# Designing a nanobody against the HP0268 domain-containing protein

A phenylalanine sits in a loop of the HP0268 domain-containing protein, offering a binder an aromatic ring to pack against. Around it lie short strands and a lysine-rich stretch near the N-terminus. Every structure and binding effect described here is computed, and none is measured.

The target: MTLKLAKQTKTAKQKTITLEEMEKELAKNNGQKIFYFDHDNPHKDMKAVIEHFEDEGYSVYFKEVRFGLDENDYLYEVHIL

The starting nanobody: QVQLVESGGGLVQAGGSLRLSCAASGSFSDTYMVGWYRQAPGKQREVVATSISERSISYADSVKGRFTISRDNDKNTVDLQMNNLKPEDTADYYCRALLISDDGNLYDYWGQGTQVTVSS

This is the structural model for those sequences.
Amino acid sequence: MTLKLAKQTKTAKQKTITLEEMEKELAKNNGQKIFYFDHDNPHKDMKAVIEHFEDEGYSVYFKEVRFGLDENDYLYEVHIL
Amino acid sequence: QVQLVESGGGLVQAGGSLRLSCAASGSFSDTYMVGWYRQAPGKQREVVATSISERSISYADSVKGRFTISRDNDKNTVDLQMNNLKPEDTADYYCRALLISDDGNLYDYWGQGTQVTVSS
Repeated sequence: MTLKLAKQTKTAKQKTITLEEMEKELAKNNGQKIFYFDHDNPHKDMKAVIEHFEDEGYSVYFKEVRFGLDENDYLYEVHIL
Repeated sequence: QVQLVESGGGLVQAGGSLRLSCAASGSFSDTYMVGWYRQAPGKQREVVATSISERSISYADSVKGRFTISRDNDKNTVDLQMNNLKPEDTADYYCRALLISDDGNLYDYWGQGTQVTVSS
């Protein structure tokens, strides 16, 4: 599974992360990290990320971080610990 | 750390124009979002304009067609051109930048604000 990160790119290429890469990042950070994802990730994929890490024994906290009024003016925050 | 400093506020007659500028101590080149917000006395802070790099610029309905946000990555500034100003545009105006670092941390920076007063 590949997820779109909430990062700007100068080349218009969407930066992504896999679940395996997220697991490596958690290991580097003593089993906890906050990830920020672009709003343009399917809801089912966001749900699958949450379920994956909960099934592995993590606590997962999920919210939208809104910064404007348009329906797409937000990003996802996923705190895994 | 990035500091944001707004300038260009002041007193202006209705129908007039002002240009606000937001200077950054760091680089805007990798920001996720830059934007202008405002807060009138006794009201909550509201969005005025936001710019996401390759996506689109969004404006509050009350300022569409009158206000224009622009970035200058070489000067590290974000400007808000405000035309055809109305008394209801009177507020403190704040610059904001959201940055995601290379290690994935979110940094949410706000300026100190610049006051705009529009007289009838």

Numbering runs sequentially along each chain, with no antibody scheme. Substitutions are always in the binder, and each mutant is built on and compared with the baseline, the best design so far.

## 1. Met33→Ser/Asp102→Glu

Is the predicted effect of Met33→Ser/Asp102→Glu on affinity positive, negative, or null? Positive. In CDR1, Ser33 packs against target Phe67 as methionine did, and adds a hydrogen bond to its backbone, replacing one from the binder's framework Tyr37. In CDR3, Glu102 rests against target Gln8, whereas aspartate formed a salt bridge with target Lys7. The pose also shifts, so neither substitution can be credited alone. This mutant becomes the baseline.

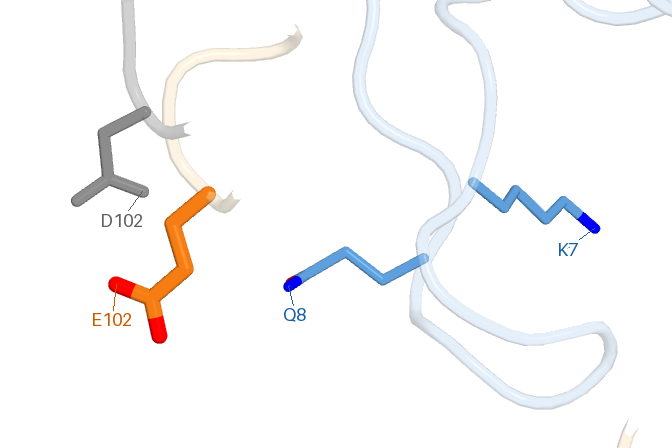
Asp102→Glu beside target Lys7 and Gln8, with the old side chain gray, the new one orange and target residues blue. The close-ups each come from a single predicted structure, whose polar contacts are dashed; the text goes by what most predictions agree on, which may be fewer bonds.

## 2. Tyr32→Phe

True or false: Tyr32→Phe strengthens predicted binding. False; it is essentially unchanged. This CDR1 tyrosine lies against target Lys7, Gln8, Thr9 and Phe67, while phenylalanine keeps only Thr9 and Phe67. The hydroxyl seems to contribute little, and the baseline stays.

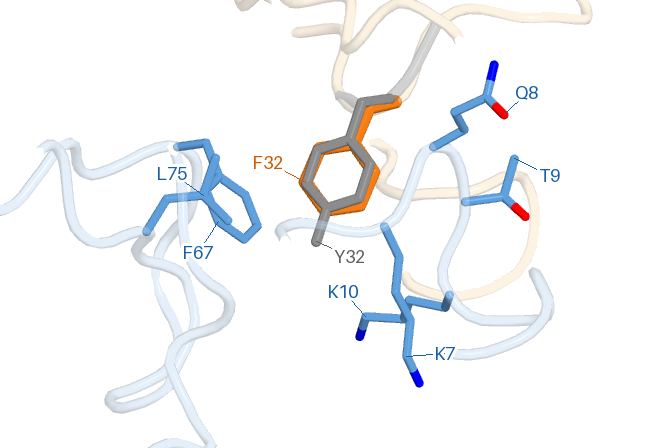
Tyr32→Phe near target Lys7, Gln8, Thr9 and Phe67.

## 3. Leu106→Val

What verdict describes the modelled binding consequence of Leu106→Val? None. Either residue at this CDR3 position packs against Tyr36 and Leu75 on the target's strands. A smaller aliphatic group apparently covers this hydrophobic patch about as well. Leucine remains.

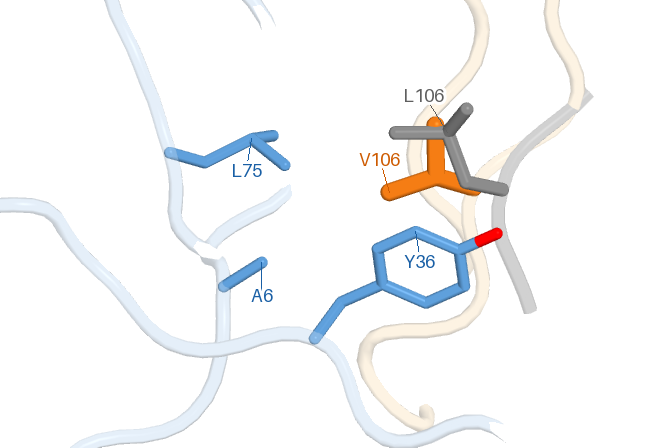
Leu106→Val with target Ala6, Tyr36 and Leu75.

## 4. Glu54→His/Asn105→Ala

Would you rate Glu54→His/Asn105→Ala positive, negative, or null for predicted affinity? Negative, most likely. In CDR2, Glu54 grazes target Thr11, whereas histidine leans on target Lys10. In CDR3, alanine loses the asparagine's faint touch on target Tyr36. Binder Arg55 gains a salt bridge with target Asp73, but binder Tyr32 and Ile100 leave target Gln8 and Lys7, respectively. That looser packing may be the cost, and the pair is dropped.

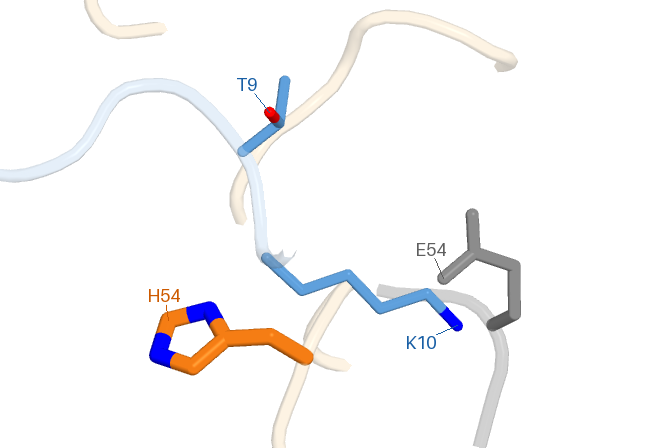
Glu54→His near target Thr9 and Lys10, with the old binder laid onto the new pose.

## 5. Tyr32→Leu

Is Tyr32→Leu computed to have a positive, negative, or null effect on affinity? Positive, by a large margin. Leucine keeps the tyrosine's packing on target Thr9 and Phe67 while giving up Lys7 and Gln8. In CDR2, binder Ser53 gains a hydrogen bond to the backbone of target Lys10. Since phenylalanine touches the same residues as leucine without benefit, shape probably matters: a compact, branched side chain may let the target loop settle closer. Leu32 joins the baseline.

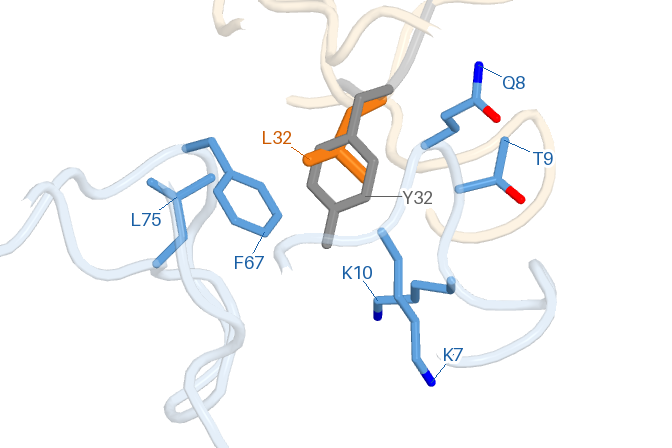
Tyr32→Leu among target Lys7, Gln8, Thr9 and Phe67.

## 6. Ser33→Asn/Arg55→Asp

True or false: Ser33→Asn/Arg55→Asp tightens binding in the model. False; binding gets much weaker. Asparagine retains the serine's packing and backbone hydrogen bond at target Phe67. In CDR2, Arg55 only brushes target Thr11, and aspartate has no stable partner. These contacts leave the drop unexplained, although the charge reversal or the amide's fit could contribute. Neither substitution is kept.

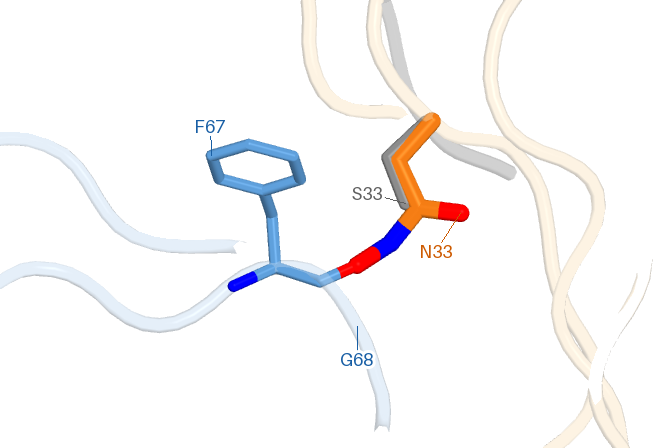
Ser33→Asn beside target Phe67 and Gly68.

## 7. Thr31→Met/Leu32→Phe

What does Thr31→Met/Leu32→Phe bring to predicted binding? Decline. Methionine loses the CDR1 threonine's light contact with target Gln8. Phenylalanine meets target Thr9 and Phe67 as leucine does, but binder Ile100 loses its backbone hydrogen bond to target Gln8. The result fits a preference for leucine over a ring at position 32, though methionine may share the blame. The baseline holds.

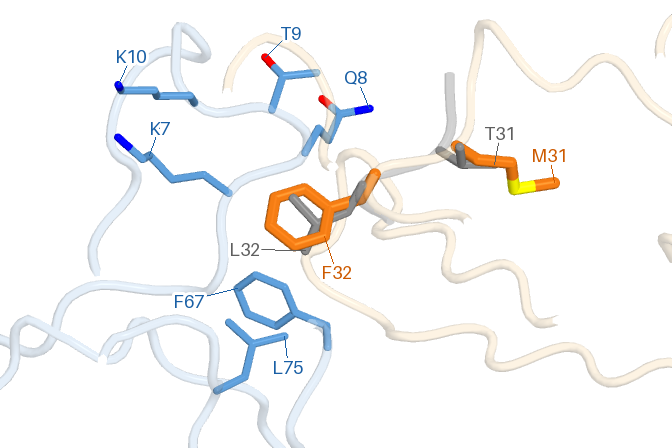
Thr31→Met/Leu32→Phe near target Gln8, Thr9 and Phe67.

## 8. Gly104→Asn

How does Gly104→Asn rate for computed affinity: positive, negative, or null? Positive, most likely. The CDR3 glycine hardly reaches target Tyr36, whereas asparagine packs against it and hydrogen-bonds to its backbone. An amide suits a strand with backbone groups available for pairing, which plausibly explains the gain. Binder Ile100 meanwhile trades target Gln8 for Leu75. Asn104 is carried forward.

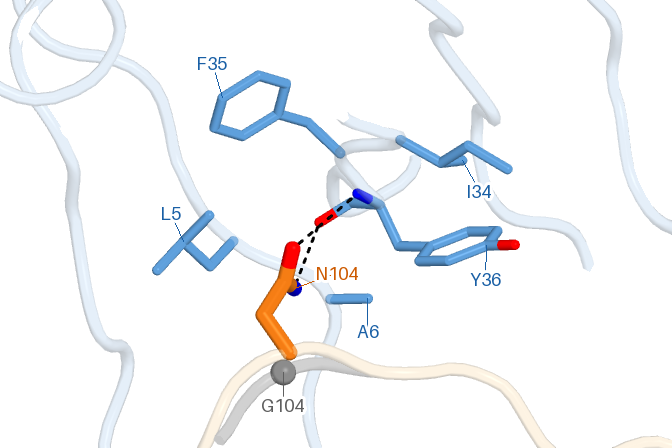
Gly104→Asn beside target Ile34, Phe35 and Tyr36.

## 9. Ser33→Asn/Asn105→Lys

Is the modelled effect of Ser33→Asn/Asn105→Lys on affinity positive, negative, or null? Negative, and strongly so. Asn33 again preserves the serine's interactions with target Phe67, and Lys105 skims target Tyr36 just as asparagine did, so the contacts offer no explanation. Both mutants carrying Asn33 fall sharply, which casts suspicion on it, but it is never tested alone. The pair is discarded.

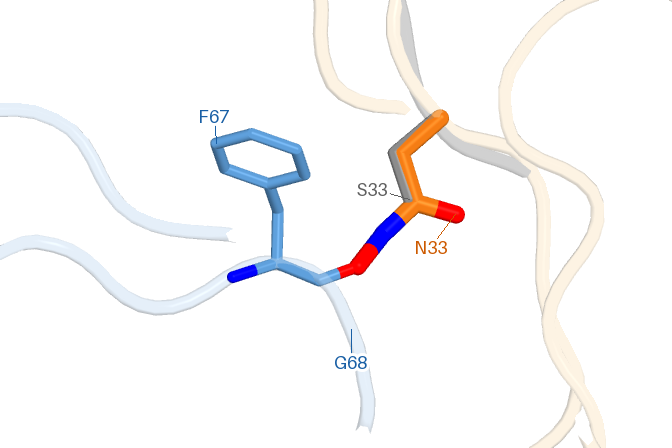
Ser33→Asn next to target Phe67 and Gly68.

## 10. Arg96→Lys

True or false: Arg96→Lys is expected to strengthen binding. False; predicted binding weakens. This CDR3 arginine hydrogen-bonds to the backbone of target Arg66, which lysine scarcely touches. Binder Glu102 also loses a backbone hydrogen bond to target Lys15. The charge is conserved, so arginine's reach and guanidinium group seem to be what count. Arg96 stays.

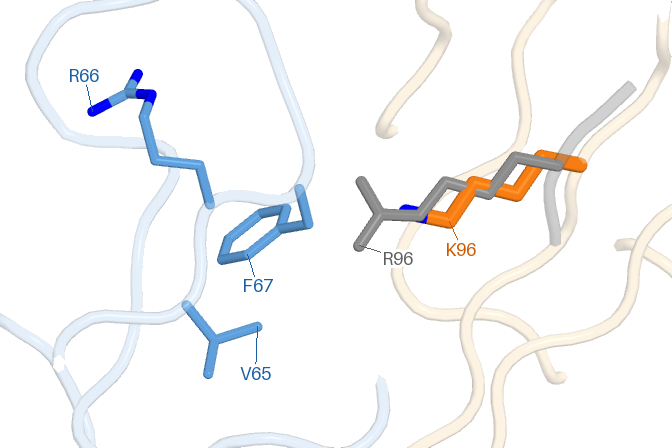
Arg96→Lys with target Val65, Arg66 and Phe67.

## 11. Ser101→Gly

Which verdict sums up Ser101→Gly for modelled binding? Decline. Both residues make only glancing contact with target Gln8 from CDR3. However, binder Leu32 and Glu102 stop packing on Gln8, and binder Ser53 loses its bond to target Lys10. Glycine may make CDR3 too flexible to support these contacts, and serine is retained.

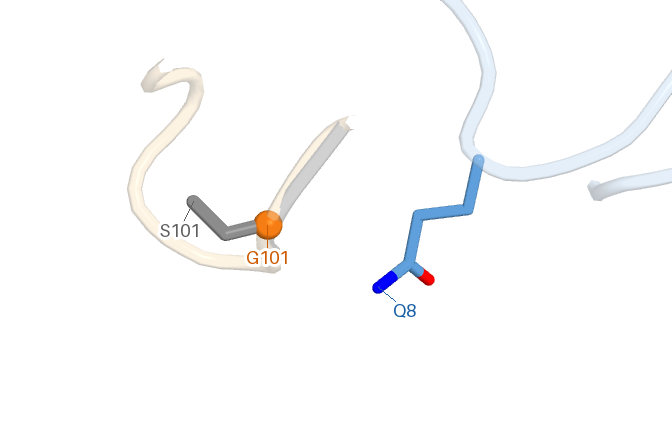
Ser101→Gly beside target Gln8.

## 12. Arg96→Ile

Would you call Arg96→Ile positive, negative, or null for predicted affinity? Strongly negative, most likely. Isoleucine cannot replace the arginine's hydrogen bond to target Arg66 and finds no lasting contact. Binder Leu32 also leaves target Gln8 and Thr9, and binder Ser53 releases target Lys10. Together with the lysine result, this suggests that a long hydrogen-bond donor helps seat the whole nanobody. The baseline is unchanged.

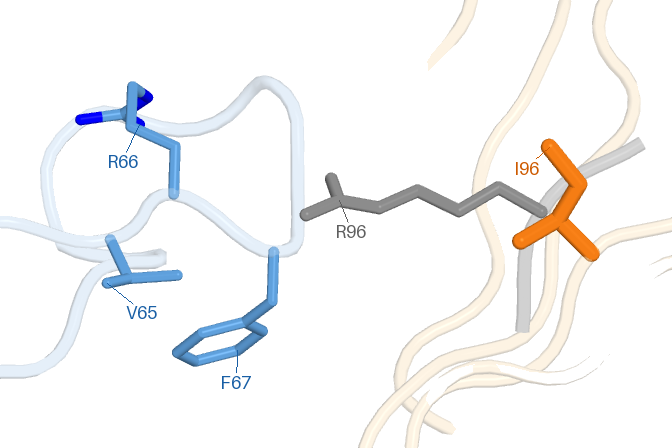
Arg96→Ile with target Val65, Arg66 and Phe67.

## 13. Leu106→Trp

Does Leu106→Trp have a positive, negative, or null effect on computed affinity? Negative, by a wide margin. Tryptophan keeps the leucine's packing on target Tyr36 and Leu75 and reaches Val65 too. Yet binder Leu32 loses target Gln8 and Thr9, and the bond from binder Ser53 to target Lys10 disappears. Where valine fits, the bulky indole may wedge other parts of the interface apart. Leu106 stays.

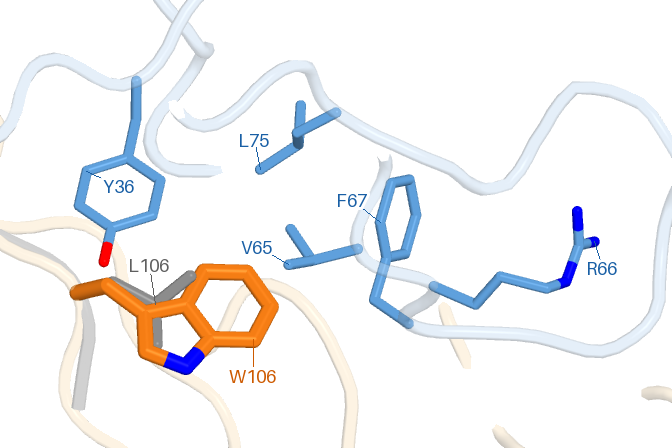
Leu106→Trp among target Tyr36, Val65 and Leu75.

## 14. Glu102→Asp

True or false: Glu102→Asp improves predicted binding. False; it stays about the same. Glutamate packs on target Gln8 and makes a backbone hydrogen bond with target Lys15, while aspartate hydrogen-bonds to Gln8 and forms a salt bridge with Lys15. Either acid seems to suit this polar spot. That hints that Ser33 drove the first mutant's gain, though the surroundings have since changed. Glu102 remains.

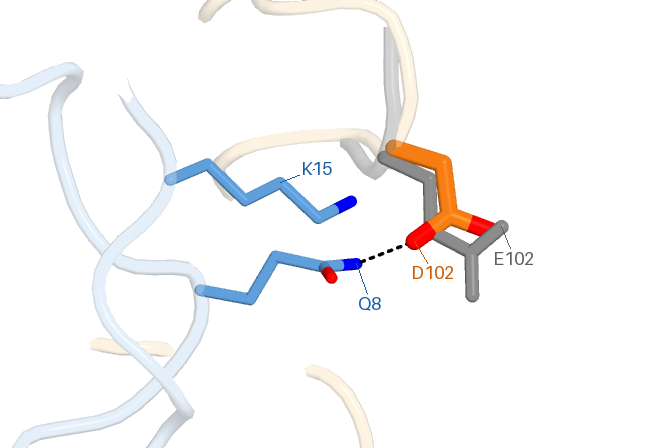
Glu102→Asp with target Gln8 and Lys15.

## 15. Ser53→Arg

What is the expected binding consequence of Ser53→Arg? Decline. Arginine lies against target Thr9 instead of making the serine's hydrogen bond to the backbone of target Lys10. Binder Leu32, Ile52 and Ile100 lose packing along the same loop, despite new backbone hydrogen bonds to target Gln8. A long cation probably fits poorly against this lysine-rich stretch, and serine is kept.

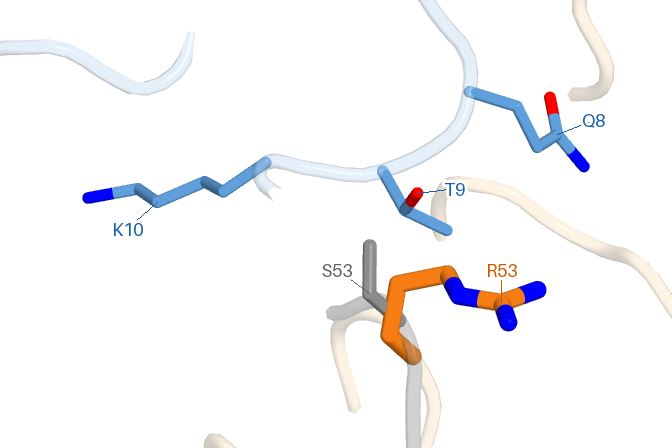
Ser53→Arg beside target Gln8, Thr9 and Lys10.

## 16. Ser56→Phe

How would you rate Ser56→Phe for modelled affinity: positive, negative, or null? Null, most likely. The CDR2 serine just grazes target Lys10, and phenylalanine packs against it. Extra contact with a flexible lysine apparently earns little, so the baseline stands.

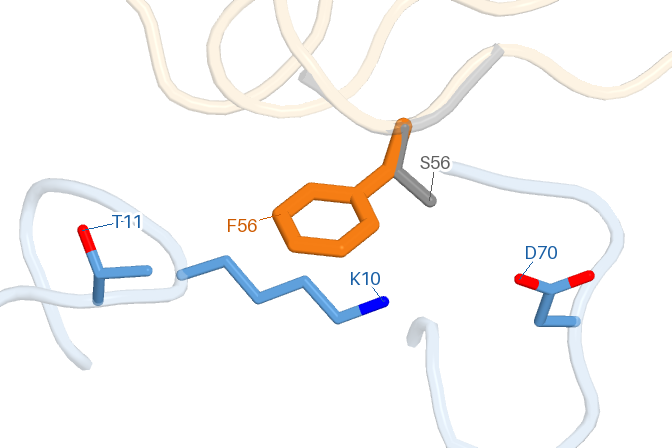
Ser56→Phe near target Lys10, Thr11 and Asp70.

## What the target wants from a binder

The best design is mutant 8, carrying Tyr32→Leu/Met33→Ser/Asp102→Glu/Gly104→Asn. Its interface is modelled with confidence, and it is predicted to bind far better than the starting nanobody.

Its sequence: QVQLVESGGGLVQAGGSLRLSCAASGSFSDTLSVGWYRQAPGKQREVVATSISERSISYADSVKGRFTISRDNDKNTVDLQMNNLKPEDTADYYCRALLISEDNNLYDYWGQGTQVTVSS

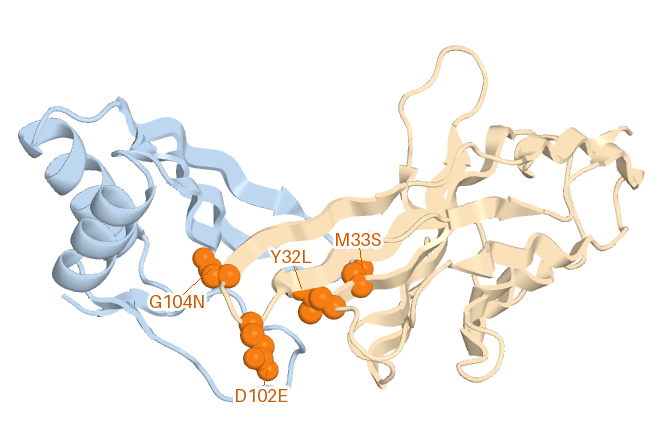
The final complex, with the target pale blue, the binder pale orange and side chains that differ from the start as orange spheres.

The predictions favor aliphatic packing around the target's hydrophobic residues. Binder Leu32 and Ile52 meet target Phe67, while binder Ile100 and Leu106 meet target Leu75, with valine also tolerated at 106. Binder Val47, Thr50 and Ser58 line the target loop from Gly68 to Asp70, though they go untested.

They also favor polar side chains that reach the target's backbone: binder Ser33 to Phe67, Ser53 to Lys10, Arg96 to Arg66 and Asn104 to Tyr36. Either acid serves at binder position 102.

In the binder, the predictions argue against aromatic rings at 32, tryptophan at 106, arginine at 53, glycine at 101, lysine or isoleucine at 96 and, less certainly, asparagine at 33. Above all, they discourage gaining a local contact at the expense of the hold on the target loop from Gln8 to Lys10.